The target is an ABM domain-containing protein from Gammaproteobacteria. Its site is a mainly helical surface, where nonpolar side chains lie among charged and polar ones. Structures and outcomes here are computed rather than measured, with effects on binding inferred from how the predicted interfaces score.

Target sequence: MYGFILHAHTRPERAEAFEQLFRAYVEPSRAEPGCVQYHMLRDAADPSQFIFFEVWASREAFAEHTALPHMRAFSERRMDYLQRDFEIREIEMLSA

Starting 82-residue minibinder: GPLTPAEERERRLRAVIREYLEGILREHPDDGEVQEAAREILARLDAGEESTAEPLFSRVIKMMMKHGLDDAEFVDAYMDAL

Folding the sequences together gives this model.
Amino acid sequence: MYGFILHAHTRPERAEAFEQLFRAYVEPSRAEPGCVQYHMLRDAADPSQFIFFEVWASREAFAEHTALPHMRAFSERRMDYLQRDFEIREIEMLSA
Amino acid sequence: GPLTPAEERERRLRAVIREYLEGILREHPDDGEVQEAAREILARLDAGEESTAEPLFSRVIKMMMKHGLDDAEFVDAYMDAL
């Protein structure tokens, strides 16, 4: 299993756009064969700060996800939405 | 009466969605699955059943992902109108 917490520090003026886009991606991402957990979160106090809690069956499954056309297209333009690049912290699942 | 700023934005967003889907119909004339999917979303837009554009935006994104269409141009246009 490959699990992580991803922090997206969006530009305030792009936060709504980021939210609408990635909310549209949640259901299709959960439907990917390698997706075990997929949760899109927002900081309760700062609407520009998003968190993704993701668990994939393997690093290869996550690599397949990031290689999808829409993910690659977003990656090329991500700094139009972000104040700084994504911050990813790998995690270990200690409970079910 | 005149539209509120929020209502004007929703009209702009719906116009972006319509223009893009009509372009898809023109650009993919021989793709029956894409034609059917695009027309289904246009029918929902015309029916006026959604209170905001976001559910329609989500349907367009899902259609594009299912059919391998590049969503960057549409996303940029929608987000510029947002």

The binder faces the site mostly through helices 3 and 4. All mutations are in the binder, and each variant is built on and compared with the reference, the best design so far.

## Variant 1: Ile61Gln, Met79Phe

Ile61 packs against target Ala24 and Tyr25, and Met79 against target Ala17 and Leu21. Computed binding goes down. In a shifted pose, Gln61 hydrogen-bonds to target Gln20, while Phe79 meets target Glu16, Ala17 and Gln20. Binder Phe57 also leaves target Leu21, so disrupted nonpolar packing may be responsible.

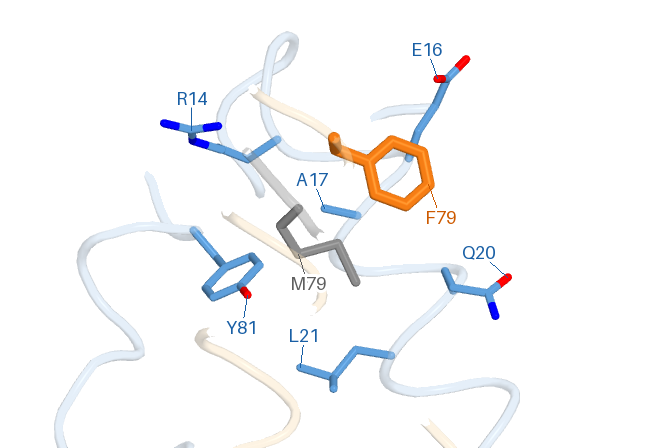
Met79Phe near target Ala17, Gln20 and Leu21, with the old side chain gray, the new one orange and target residues blue. These views use one predicted model apiece and draw its polar contacts as dashes; the description keeps to bonds found in a majority of the models.

## Variant 2: Glu54Arg, Ala72Thr

Glu54 rests on target Gln20, and Ala72 grazes target Ala73. The variant is inferior by the score. Thr72 makes only marginal contact, whereas Arg54 lies against target Gln20 and Arg23. Repulsion between the two arginines is a plausible cause.

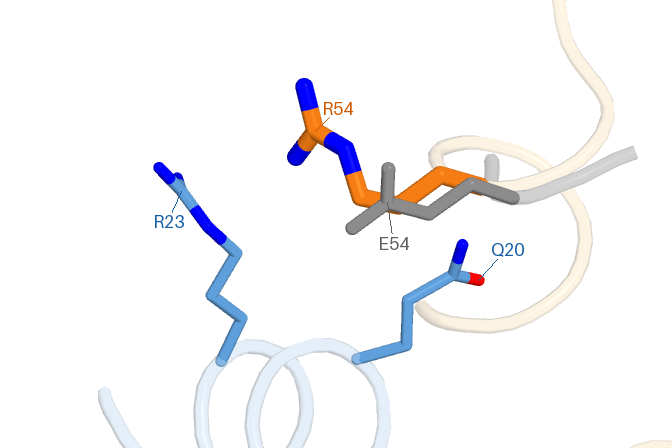
Glu54Arg beside target Gln20 and Arg23.

## Variant 3: Met65Gln, Leu82Arg

Met65 contacts target Tyr25, Pro28 and His70, while the terminal Leu82 covers target Glu16, Ala17 and Gln20. Predicted binding falls, and no reliable pose emerges. Both mutations make a nonpolar contact polar, and either could account for the decline.

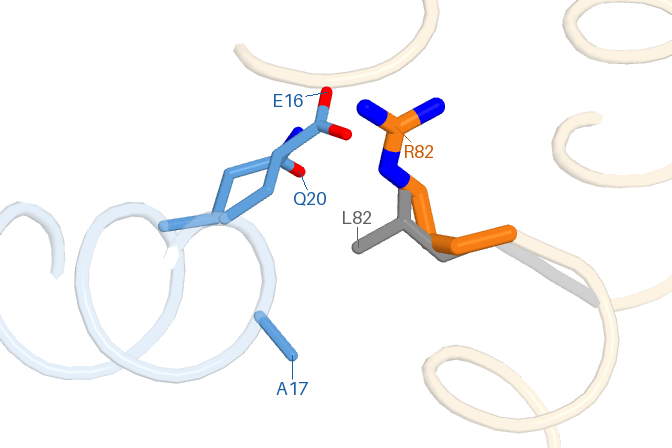
Leu82Arg overlaid on the reference pose, near target Glu16, Ala17 and Gln20.

## Variant 4: Tyr78Asp, Asp80Arg

Tyr78 hydrogen-bonds to target Gln20, and Asp80 forms a salt bridge with target Arg14. The result is far inferior by the score, with the binder's placement uncertain. Aspartate may be too short to replace the tyrosine, and Arg80 would bring like charge to a former ion pair.

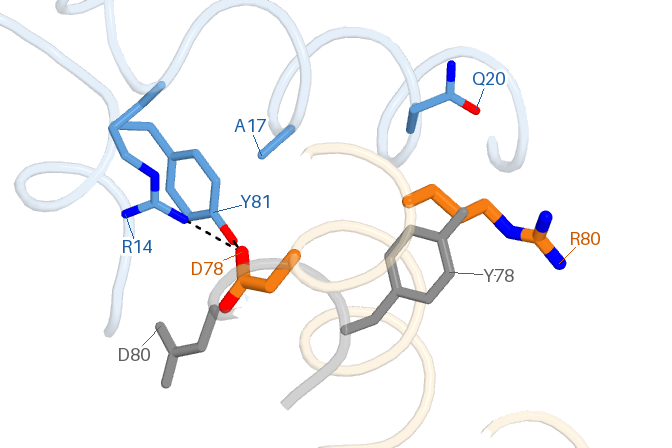
Tyr78Asp and Asp80Arg with target Arg14, Ala17, Gln20 and Tyr81.

## Variant 5: Tyr20Glu, Arg59Met

Neither Tyr20 in helix 1 nor Arg59 in helix 3 touches the target consistently. Computed binding is essentially unchanged. The replacements also stay clear of the interface, which probably explains the tolerance.

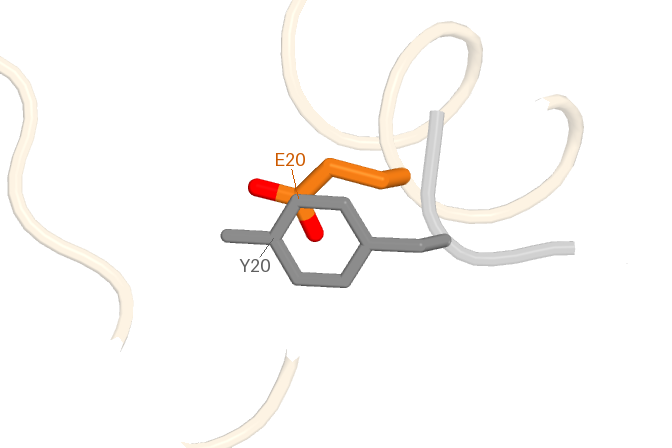
Tyr20Glu, with no target residue near enough to draw.

## Variant 6: Ser58Trp, Met79Glu

Ser58 just brushes target Ala24, and Met79 lies on target Ala17 and Leu21. Computed binding drops sharply, and the model cannot place the binder with confidence. Tryptophan may crowd the interface, while glutamate would pay to shed water against a nonpolar patch.

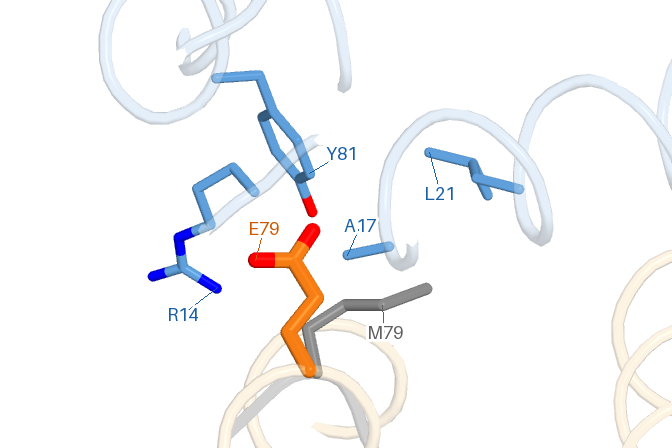
Met79Glu overlaid on the reference pose, near target Arg14, Ala17, Leu21 and Tyr81.

## Variant 7: Asp71Glu, Leu82Ala

Asp71, in a loop, has no stable partner, while Leu82 contacts target Glu16, Ala17 and Gln20. By the score, the variant is level with the reference. Neither new residue holds a contact, but the pose shifts, bringing binder Glu54 onto target Arg23 and Ala24 and binder Phe57 onto target Tyr25. Leu82 therefore seems dispensable, perhaps because other packing compensates.

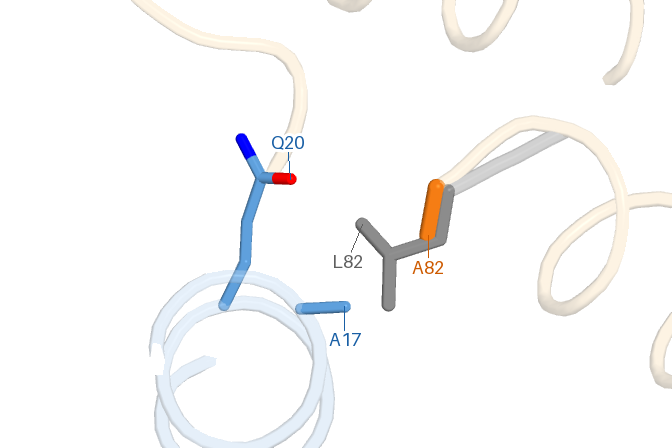
Leu82Ala near target Ala17 and Gln20, with the old binder overlaid on the new pose.

## Variant 8: Ala72Phe, Met79Lys

Ala72 sits at the fringe of target Ala73, and Met79 packs with target Ala17 and Leu21. This pair proves far inferior by the score and yields no dependable pose. As with glutamate, a charge at position 79 probably suits the nonpolar patch poorly, though the bulk of Phe72 may contribute.

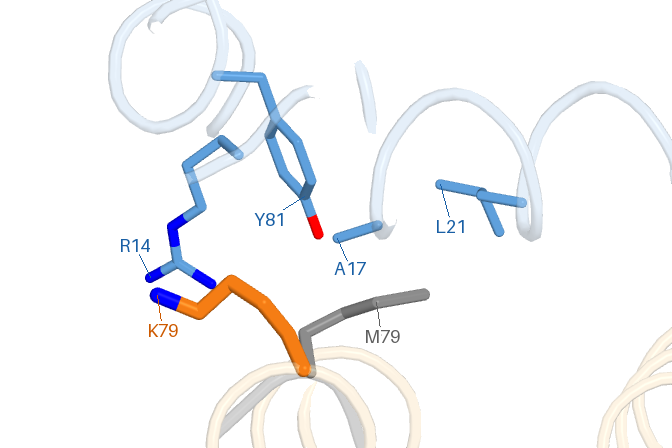
Met79Lys overlaid on the reference pose, near target Arg14, Ala17, Leu21 and Tyr81.

## Variant 9: Tyr78Gly, Met79Tyr

Tyr78 supplies a hydrogen bond to target Gln20, next to the Met79 contact with target Ala17 and Leu21. Predicted binding goes down steeply, leaving the pose unresolved. Glycine removes the bonding side chain and may destabilize helix 4, and a rigid ring may fit less well than flexible methionine.

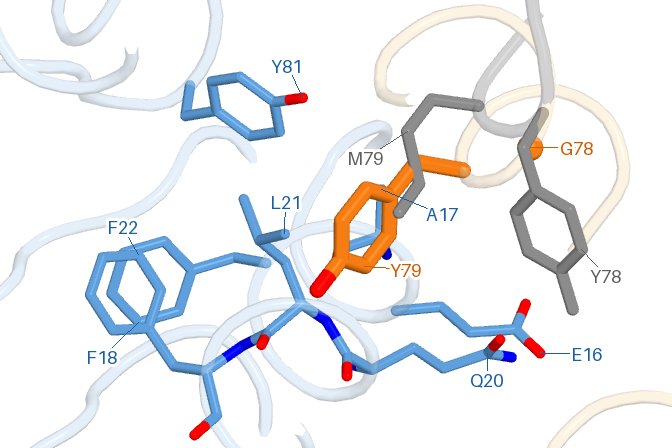
Met79Tyr and Tyr78Gly overlaid on the reference pose, near target Ala17, Gln20 and Leu21.

## Variant 10: Lys62Arg, Val75Ile

Lys62 forms a salt bridge with target Glu27, and Val75 touches target Leu21. The score shows no appreciable change. Arg62 keeps the bridge and adds contact with target Pro28, while Ile75 stays on target Leu21. Both preserve the original chemistry, which likely accounts for the tie.

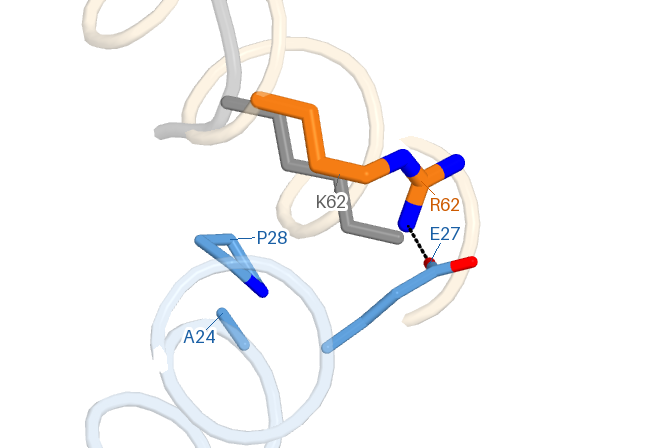
Lys62Arg with target Ala24, Glu27 and Pro28.

## Variant 11: Glu54Asp, Phe57Lys

In helix 3, Glu54 meets target Gln20 and Phe57 meets target Leu21. A large fall in computed binding follows, without a trustworthy pose. Replacing an aromatic ring with a charge beside leucine is the likelier cause, although the shorter acid is not tested alone.

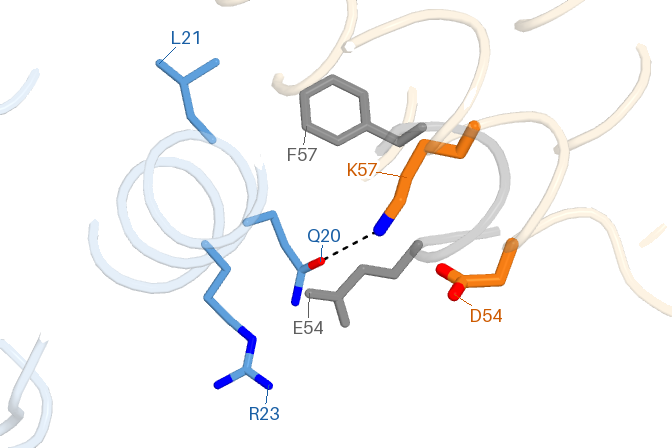
Phe57Lys and Glu54Asp with target Gln20, Leu21 and Arg23.

## Variant 12: Asp70Leu, Val75Lys

The loop residue Asp70 makes no lasting contact, whereas Val75 packs against target Leu21. The variant scores as markedly inferior, and its docking is uncertain. Since isoleucine is tolerated at position 75, the lysine charge is suspect, but Leu70 could also disturb the loop.

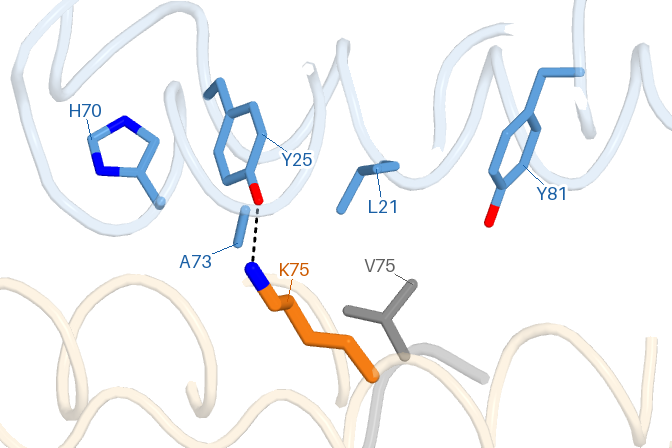
Val75Lys among target Leu21, Tyr25, His70, Ala73 and Tyr81.

## Variant 13: Glu54Lys, Leu82Arg

Glu54 and Leu82 both touch target Gln20, and Leu82 also reaches target Glu16 and Ala17. Computed binding goes far down, with no convincing pose. Lys54 may be repelled by target Arg23, as proposed for arginine. Arg82 appears in a second inferior variant, however, so the two effects cannot be separated.

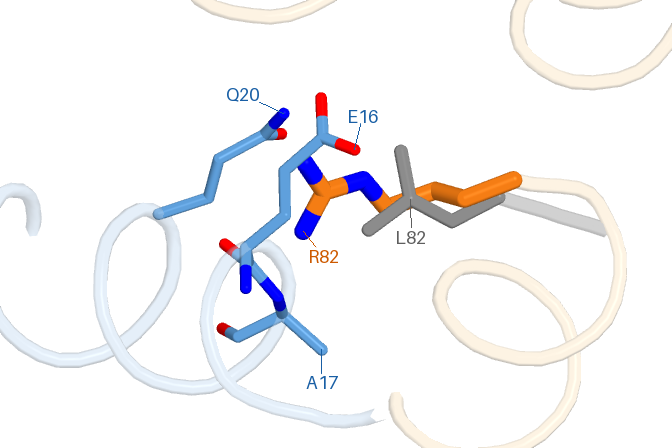
Leu82Arg overlaid on the reference pose, beside target Glu16, Ala17 and Gln20.

## Variant 14: Tyr20Thr, Asp76Gln

Tyr20 lies away from the interface, while Asp76 in helix 4 packs and forms a salt bridge with target Arg77. The variant is far superior by the score and becomes the reference, carrying both mutations forward.

Thr20 has no steady contact. Gln76 packs on target Ala73 and hydrogen-bonds to its backbone, as well as to target Glu76 and Arg77. The pose shifts, placing binder Glu54 on target Arg23 and Ala24 and binder Phe57 on target Tyr25. A neutral amide both donates and accepts hydrogen bonds, which may suit this mixed-charge patch better than an acid does. An indirect effect of Thr20 remains possible.

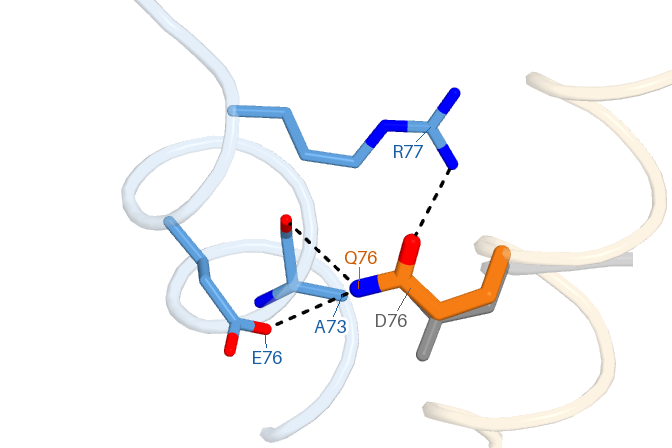
Asp76Gln with target Ala73, Glu76 and Arg77, with the old binder overlaid on the new pose.

## Variant 15: Gln35Arg, Met65Gln

Gln35 in helix 2 has no regular partner, and Met65 now packs against target Pro28, Glu32 and Leu68. Predicted binding declines. Arg35 stays off the interface, Gln65 hydrogen-bonds to the backbone of target Pro28, and binder Gln76 loses its bond to target Ala73. One polar bond apparently cannot replace methionine's packing, consistent with variant 3.

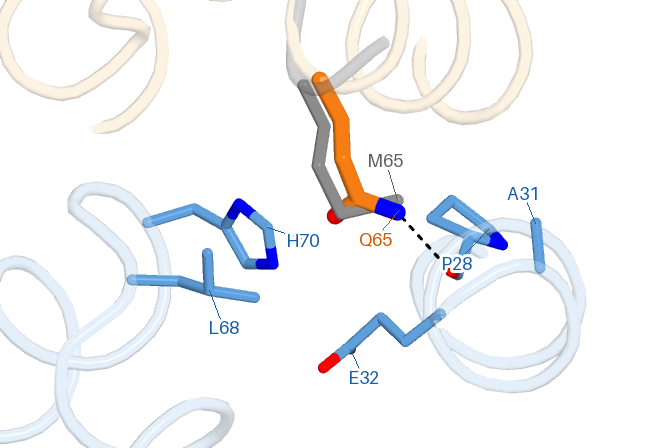
Met65Gln near target Pro28, Glu32, Leu68 and His70.

## Variant 16: Glu54Thr, Lys62Leu

Glu54 now contacts target Arg23 and Ala24, forming a salt bridge with the arginine, and Lys62 rests on target Pro28. Computed binding goes up, and both mutations are kept.

Thr54 retains the packing without the bridge, and Leu62 covers target Glu27 and Pro28. Binder Glu10 gains a hydrogen bond to target Gln20, while binder Ile61 and Met65 lose target Tyr25 and Leu68, respectively. Leucine may suit the proline ring better than lysine does, but neither mutation is isolated.

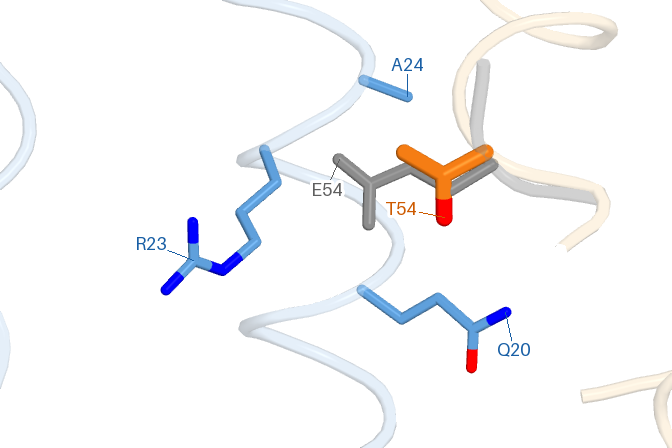
Glu54Thr with target Gln20, Arg23 and Ala24.

## What the predictions favor

The best design is variant 16, which combines Tyr20Thr, Glu54Thr, Lys62Leu and Asp76Gln. It is far superior to the start by the score, and its interface is predicted with confidence.

Final sequence: GPLTPAEERERRLRAVIRETLEGILREHPDDGEVQEAAREILARLDAGEESTATPLFSRVILMMMKHGLDDAEFVQAYMDAL

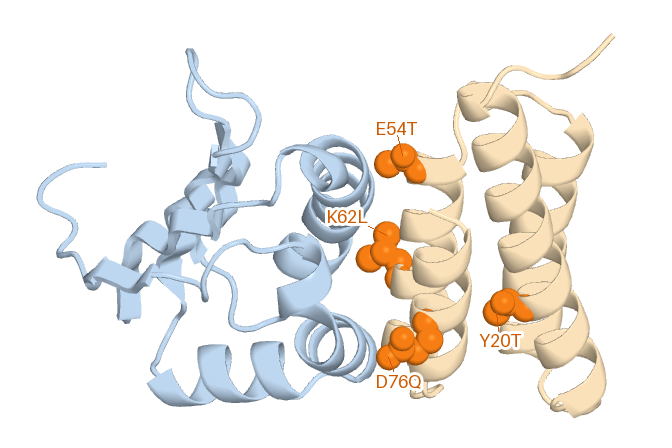
The final complex, with the target pale blue, the binder pale orange and side chains that differ from the start as orange spheres.

The predictions favor a nonpolar center. Binder Phe57 covers target Leu21, Ala24 and Tyr25, and Met79 now lies against target Leu21, Phe74, Arg77 and Tyr81. Binder Ile61, Leu62 and Met65 surround target Pro28, and position 75 accepts valine or, in the starting design, isoleucine.

Around this center, the favored side chains are a neutral amide at binder position 76 and a small uncharged residue at 54. In the final model, binder Arg9 and Asp80 pair with target Glu16 and Arg77, and binder Asp71 hydrogen-bonds to target His70.

Although every mutation is tested in a pair, the results argue against charges at binder positions 57, 75 and 79, aromatic rings at 79, glutamine at 61 or 65, and positive charge at 54, beside target Arg23. Removing binder Tyr78 or placing arginine at 80 or 82 also accompanies lower predicted binding.